Interviewer: The target is the bacterial putative ribosomal N-acetyltransferase YdaF: MEIDTDIRLNSKRCSLRYIEESDIPYIFSASRYEGFTDGMLWSPPESEMQLVEPFKNNVKAWREGKGYCFTIETIEKADFLGRITIRKTDALGVWDIGFWIHPEHQGNGYMSEAVQLIIEFGFTQLKANAIQACYALWNKASQSVLRNNGFEFVKYLPEGFLKNGKWVEENLVELIAKKWLENTEQVQAMDAKRPHQWCKC

The starting nanobody, numbered sequentially, is: EVQLVESGGGLVQAGGSLRLSCAASGSIPRFMGRGWYRQAPGKQRVVVASILRLSATLYSNSVKGRFTISRDNAKNTVYLQMNSLKPEDTAVYYCWLEDVDGEEYWGQGTQVTVSS

Predicted starting complex, target first:
């Protein structure tokens, strides 16, 4: 099923929208913060121009139904907050998410709102059977956000990915659709605590 | 079984407003989403706005800032407030519900016509 680019998902303060080339300066700005990409597969670009090909790759992935990259922005003023992506895995019906918030906006609970939105998108729009995520062991903010959204530990990955010649250790966590439905049967919404820590997913 | 009954459609001048209502009655299932789709002549039925299971809202970008979806749980009713209407909003508007098993339920549709 193809997802139309004419889509916007809203929480209380955040909106997920289709990516735009005008986002590139804000992505570049985030990459200037030391250590920002340490828990991610990508490395800081040397210029905004180097972000043009990744942008085109995300456009292609969306058109092909392989991955959906969203810009996170505020609802009120459309301030750029970050990115969140959901992509197919090799396992049928299993999707993987990755996310980050611009360092200037971290610690305000935006990540928790964005993760809740992508979970709802994945289960309601993509008909996912399960959603997975990885986080570096030292990334306590991502761990807390994922745990609070019902993700459960699957396994430890001592060789999660190679960064600057060194293995970044990760945990793999998963939220199964049936579990998500069970967890949300109760009409009382859990109050989502905002993490006060840097998010490096 | 659930029945969805729409109201509030009609003819309105460009720039005007309408409020659509969709009352659900009968055996209302646990849902994945509720909301509104529209179908213009010769076009496919497309989403306008949805309230998802945990109250996230989904909008078509074409209606951003002009349309607001809301609900009244006590009345089992979903609303679509449509402001700043344009001629391209002319369509049949359908109330929609998808249950947790993927079964979809539709209203009969209500015509919205926006004159220039």

Designer: All structures and binding outcomes here are predictions from a modelled interface, not measurements.

Interviewer: The binder's Arg53, in CDR2, lies against the target's Trp180, Leu181 and Thr184, hydrogen-bonds to Glu120, Leu181 and Thr184, and forms a salt bridge with Glu185. Is p.Arg53Lys favourable or unfavourable for binding?

Designer: Strongly unfavourable, by prediction, and no reliable pose emerges. Lysine keeps the charge but probably cannot reproduce the reach and hydrogen bonding of arginine's guanidinium group.

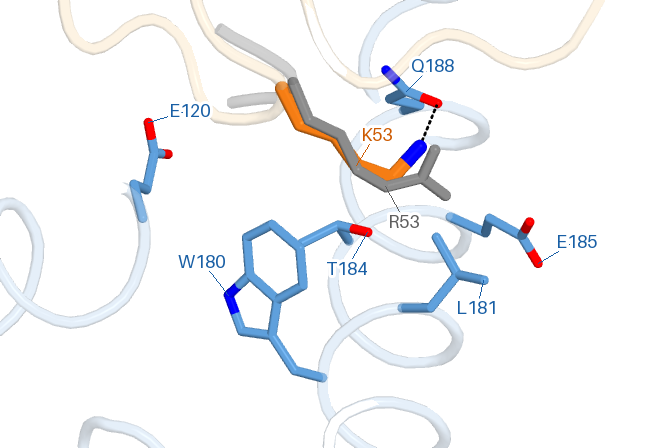
The p.Arg53Lys site near the target's Trp180, Thr184 and Glu185, with the old side chain gray, the new one orange and target residues blue. The close-ups each come from a single predicted structure, whose polar contacts are dashed; the text counts only contacts that most of the models share.

Interviewer: Leu58, also in CDR2, rests on the target's Ile7, Leu9 and Gln125. Does p.Leu58Asp make the association less stable?

Designer: Yes, far less stable in the model, which cannot place the binder with confidence. A carboxylate is probably costly to bury against this largely nonpolar patch.

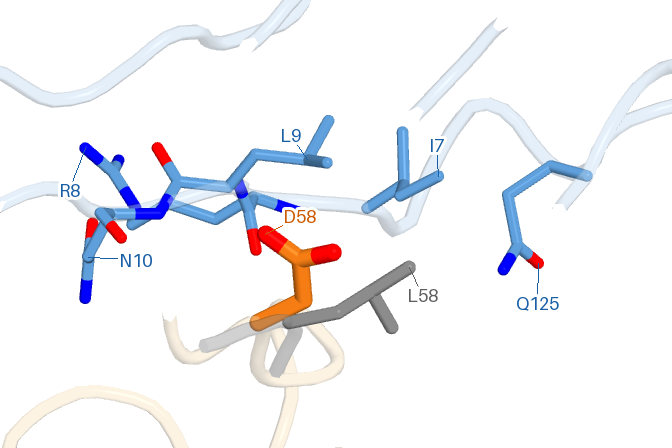
The p.Leu58Asp mutant laid onto the earlier pose, with the target's Ile7, Leu9 and Gln125.

Interviewer: Thr57 pairs backbone to backbone with the target's Asn10, while Glu103 in CDR3 has no lasting target contact. Do p.Thr57Ile and p.Glu103Asp together disrupt the association?

Designer: No, they are predicted to promote it, and this becomes the working design. Ile57 keeps the pairing and Asp103 stays out of contact. The binder's Arg30 now touches the target's Ala189, Arg53 bonds to Gln188, and Ser55 to Gln116, while some packing on the target's Trp180 and Leu181 goes. The interface seems to resettle, but neither mutation can be credited alone.

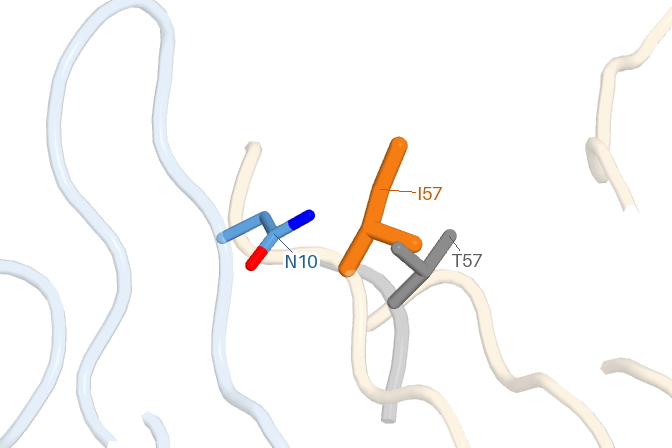
The p.Thr57Ile site with the target's Asn10.

Interviewer: The binder's Ala56 touches the target's Glu120 and hydrogen-bonds to it through the backbone. How does p.Ala56Gly affect binding?

Designer: The prediction is very unfavourable. The pose shifts, Gly56 has no persistent contact, and the binder's Arg30 leaves the target's Ala189. Alanine's methyl group may both supply packing and restrain the backbone.

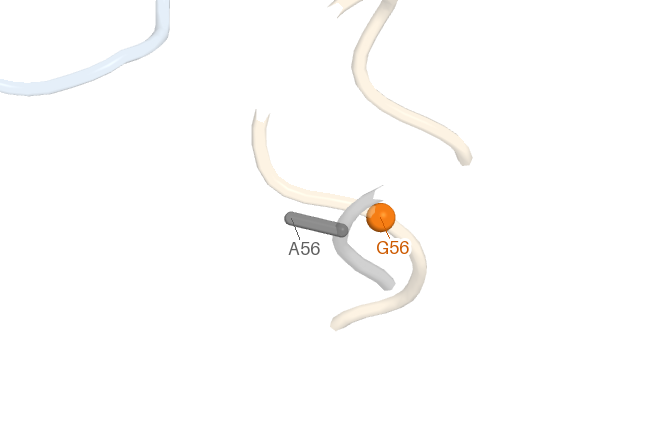
The p.Ala56Gly site, with the old binder laid onto the new pose and no target residue near enough to draw.

Interviewer: Back in the working design, Ala56 meets the target's Glu120 and Ile57 pairs with its Asn10. Is the complex less stable with p.Ala56Asp and p.Ile57Ser?

Designer: Yes, it is predicted to be much less stable, with no dependable pose. Asp56 would put a negative charge beside the target's Glu120, a plausible cause, though Ser57 could contribute.

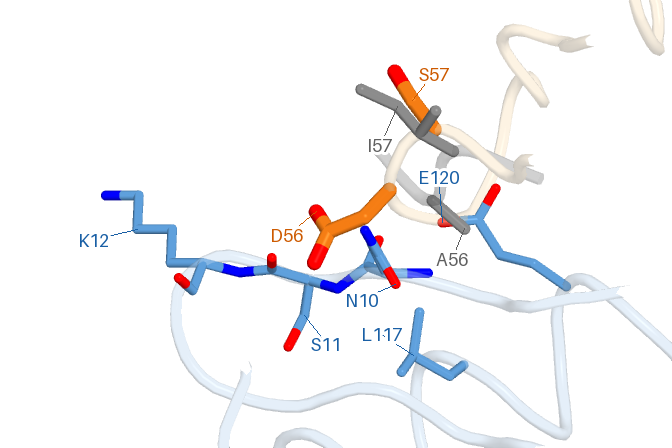
The p.Ala56Asp and p.Ile57Ser mutant laid onto the earlier pose, with the target's Asn10, Leu117 and Glu120.

Interviewer: Does p.Leu58Pro, replacing the leucine against the target's Ile7, Leu9 and Gln125, disrupt the association?

Designer: Yes, severely in the prediction, and the binding mode is uncertain. Like aspartate, proline lacks leucine's nonpolar reach. It may also distort the stretch whose backbone pairs with the target's strand.

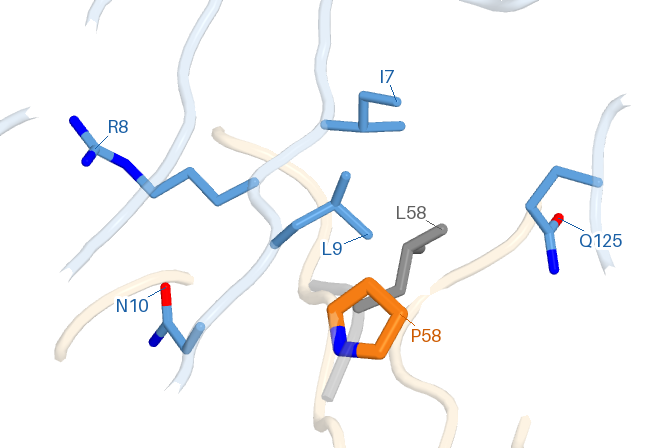
The p.Leu58Pro mutant laid onto the earlier pose, with the target's strand from Ile7 to Asn10.

Interviewer: Leu54 in CDR2 contacts the target's Gln116, Glu120, Thr184 and Val187, and its backbone bonds to Glu120. Is p.Leu54Gly favourable or unfavourable?

Designer: It is predicted to be favourable, and joins the working design. Gly54's backbone bonds to the target's Gln116 and Glu120, and the binder's Met32 regains Trp180. Lost are the binder's Arg30 contact with Ala189, Arg53's backbone bond to Glu120 and Ser55's bond to Gln116. Glycine may let the loop fit more comfortably against the target's helices, outweighing the lost packing.

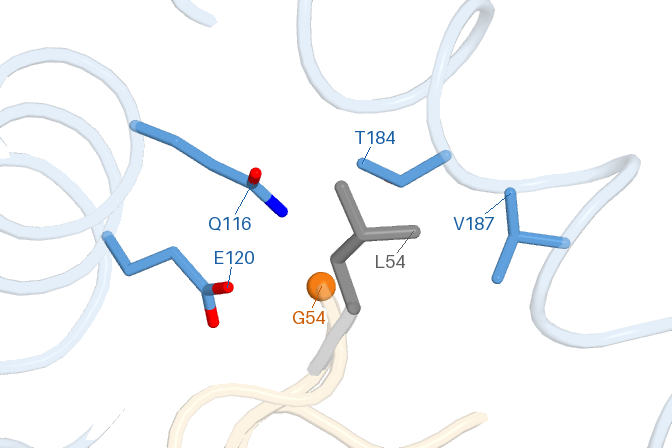
The p.Leu54Gly site with the target's Gln116, Glu120, Thr184 and Val187.

Interviewer: Arg53 now lies along the target's Trp180, Leu181 and Thr184, with hydrogen bonds to Leu181, Thr184 and Gln188 and the Glu185 salt bridge. Does p.Arg53Phe destabilize the complex?

Designer: Yes, the computed loss is large, and no convincing pose remains. An aromatic ring offers packing but cannot supply those polar bonds, which the site seems to need.

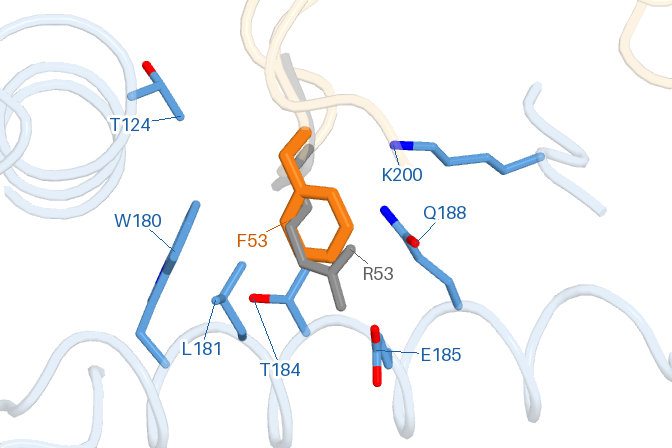
The p.Arg53Phe site with the target's Trp180, Leu181, Thr184, Glu185 and Gln188.

Interviewer: The binder's Tyr59 pairs its backbone with the target's Arg8. Is the association disrupted by p.Tyr59Pro?

Designer: Yes, the model indicates heavy disruption and settles on no trustworthy arrangement. Proline has no amide hydrogen and restricts the backbone, so it probably breaks the strand pairing.

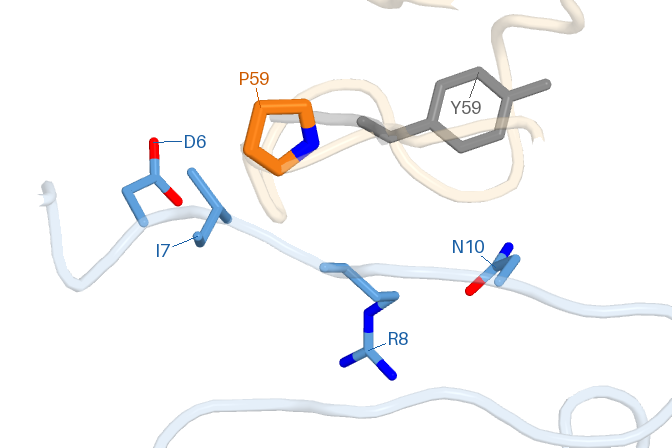
The p.Tyr59Pro mutant laid onto the earlier pose, with the target's Asp6, Ile7 and Arg8.

Interviewer: Gly54 bonds through its backbone to the target's Gln116 and Glu120. Which way does p.Gly54Tyr move binding?

Designer: In a sharply unfavourable direction, the prediction says, leaving the pose unresolved. Since glycine outperforms leucine here, a bulky ring probably crowds the loop against the target.

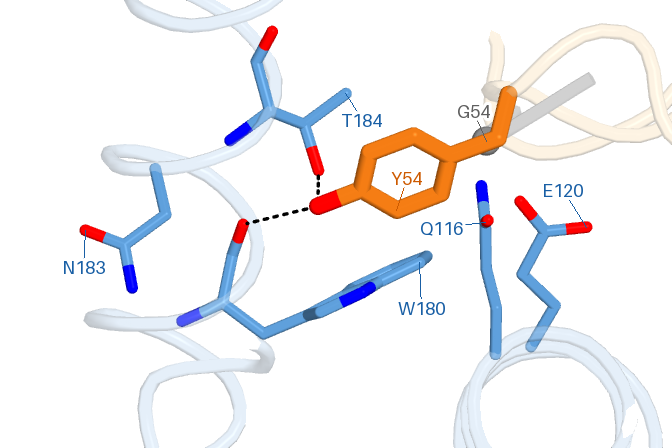
The p.Gly54Tyr site with the target's Gln116, Glu120, Trp180 and Thr184.

Interviewer: Ile28 in CDR1 has no sustained target contact. Does combining p.Ile28Asn with p.Gly54Tyr, at that same backbone-bonded glycine, lower stability relative to the working design?

Designer: Yes, predicted stability falls a long way, again without a credible pose. Tyr54 alone does the same, so Asn28 offers no evident rescue, and its own effect is unknown.

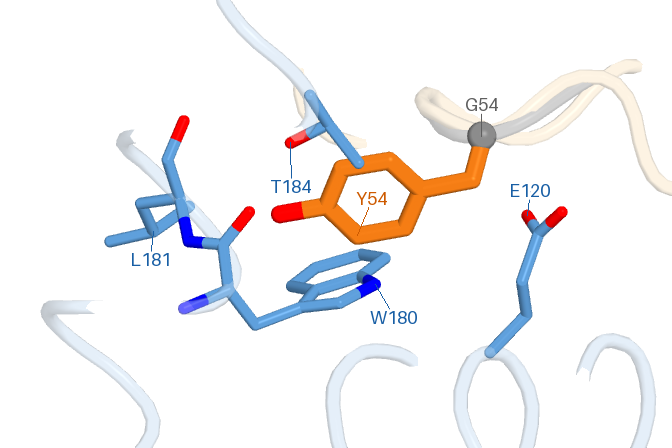
The p.Gly54Tyr site in the double mutant, laid onto the earlier pose, with the target's Glu120, Trp180 and Thr184.

Interviewer: The binder's Ser55 and Ile57 make backbone bonds to the target's Glu120 and Asn10, respectively. Do p.Ser55Gly and p.Ile57Leu disrupt the association?

Designer: No, the modelled association improves, and the working design takes both. Those backbone bonds persist, although Gly54 lets go of the target's Gln116. The binder's Ile51 now meets the target's Ala192, and framework residues Arg71 and Asn73 bond to the backbone of the target's Gln188 and Ala189, respectively. A more pliable loop may help the framework approach, but the mutations' separate effects are unknown.

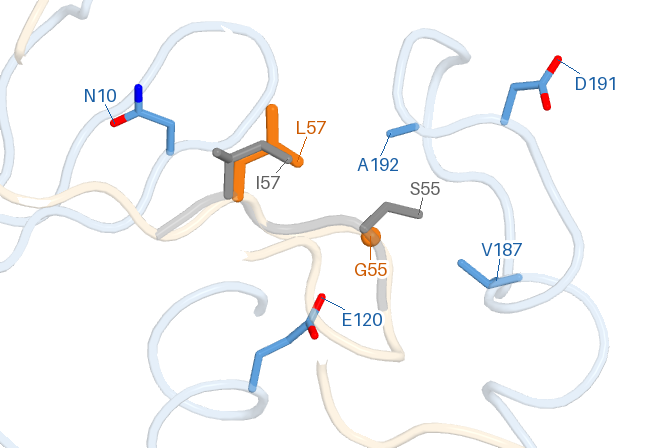
The p.Ser55Gly and p.Ile57Leu sites with the target's Asn10, Glu120, Val187 and Ala192.

Interviewer: Arg53 contacts the target's Trp180, Leu181, Thr184 and Gln188, with hydrogen bonds and the Glu185 salt bridge, while Ala56 touches and bonds to Glu120. Are p.Arg53Val and p.Ala56Ile favourable together?

Designer: No, they are predicted to be highly unfavourable. Val53 still packs on the target's Trp180, Leu181 and Thr184 and gains a backbone bond to Glu120, but the salt bridge and side-chain hydrogen bonds vanish. Ile56 touches the target's Leu117 and Glu120 but loses its backbone bond. The binder's Arg71 gains a bond to Gln188 and Val100 reaches Leu181, while CDR1 loses packing on the target's Trp180, Glu185 and Gln188. Nonpolar contact apparently cannot replace the polar bonds, though either mutation could be responsible.

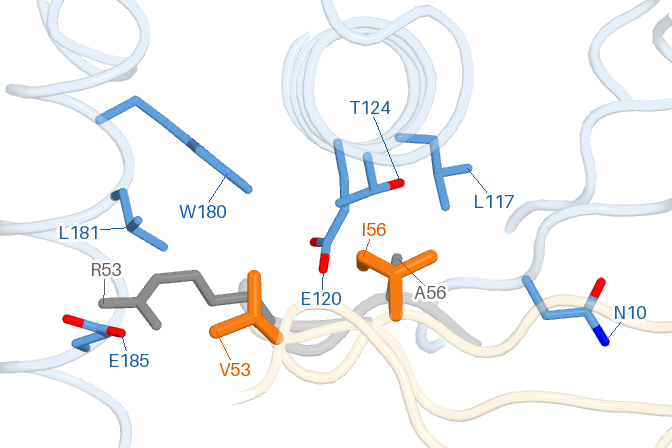
The p.Arg53Val and p.Ala56Ile sites with the target's Leu117, Glu120, Trp180 and Glu185.

Interviewer: With the same Arg53 contacts to start from, including the bonds to the target's Leu181, Thr184 and Glu185, does p.Arg53Gln make the complex less stable?

Designer: Yes, much less by prediction, with no well-defined pose. Glutamine can hydrogen-bond but is shorter and neutral. Taken with lysine and phenylalanine, this suggests the site needs arginine's length, charge and bonding geometry together.

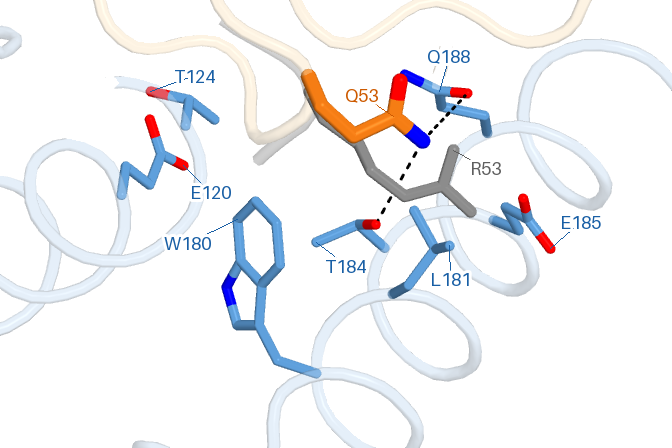
The p.Arg53Gln site with the target's Trp180, Leu181, Thr184 and Glu185.

Interviewer: Leu52 in CDR2 sits against the target's Glu120 and Thr124. Does p.Leu52Pro disrupt the association?

Designer: Yes, the expected disruption is severe, and the binder's placement becomes unreliable. Proline probably sacrifices that packing and bends the backbone leading into Arg53.

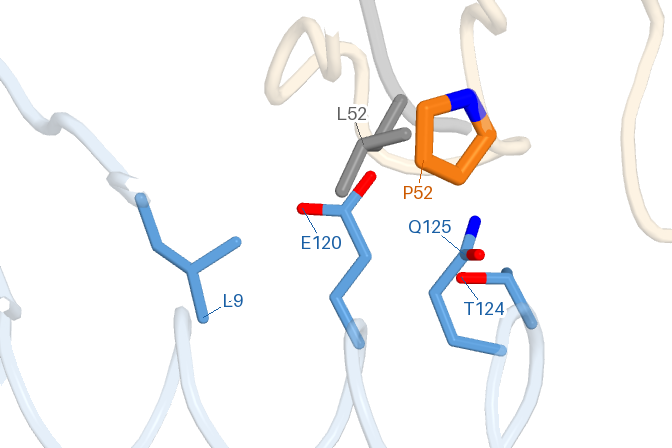
The p.Leu52Pro site with the target's Glu120 and Thr124.

Interviewer: Gly54 now contacts the target only through a backbone bond to Glu120. Is p.Gly54Leu favourable or unfavourable?

Designer: Unfavourable in the prediction, though less drastically than tyrosine. Leu54 keeps that bond and packs on the target's Glu120, Trp180, Thr184 and Val187, while the binder's Arg53 gains backbone bonds to Glu120 and Gln188. However, Arg53 loses packing on the target's Thr184, Ile51 leaves Ala192, and Gly55 loses its bond to Glu120. The extra bulk seems to cost its neighbours more than it adds.

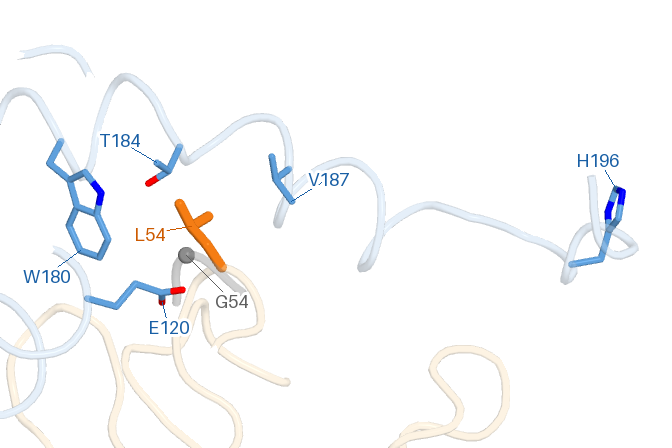
The p.Gly54Leu site with the target's Glu120, Trp180, Thr184 and Val187.

Interviewer: Which design is best overall?

Designer: The working design with p.Leu54Gly, p.Ser55Gly, p.Thr57Leu and p.Glu103Asp. It has a confidently modelled interface and is predicted to bind far better than the start.

Its sequence is: EVQLVESGGGLVQAGGSLRLSCAASGSIPRFMGRGWYRQAPGKQRVVVASILRGGALLYSNSVKGRFTISRDNAKNTVYLQMNSLKPEDTAVYYCWLEDVDGDEYWGQGTQVTVSS

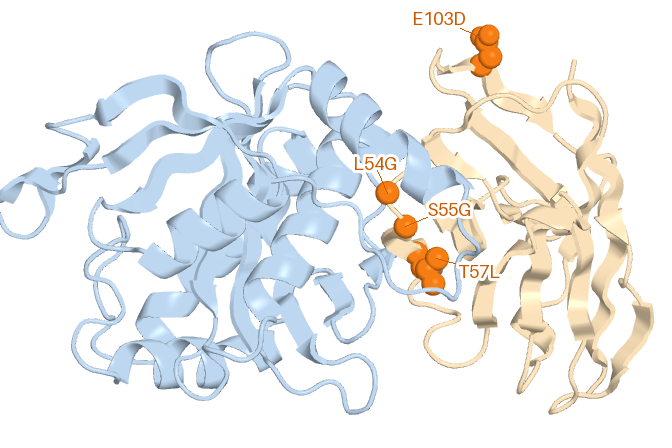
The whole final complex, with the target pale blue, the binder pale orange and side chains that differ from the start as orange spheres.

Interviewer: What does this target want from a binder?

Designer: The predictions favour an interface centred on CDR2. They call for arginine at binder position 53, lying along the target's Trp180 to Gln188 helix and pairing with Glu185. Beside the target's Glu120, they favour Leu52 for packing, then small residues presenting their backbone: glycine at 54, alanine at 56 and, less certainly, glycine at 55.

Binder positions 57 and 59 should keep their backbone pairing with the target's Asn10 and Arg8, with leucine between them against Gln125. Leucine is accommodated at 57, though its own contribution is unproven. Supporting contacts, not tested directly, include salt bridges from the binder's Arg30 and Glu98 to the target's Glu185 and Lys127, and framework bonds to the target's Asp6 and its Gln188 to Asp191 stretch.

The predictions argue against replacing the binder's Arg53, adding bulk at 54, trimming 56 to glycine, putting aspartate at 58 or probably 56, and placing proline at 52, 58 or 59.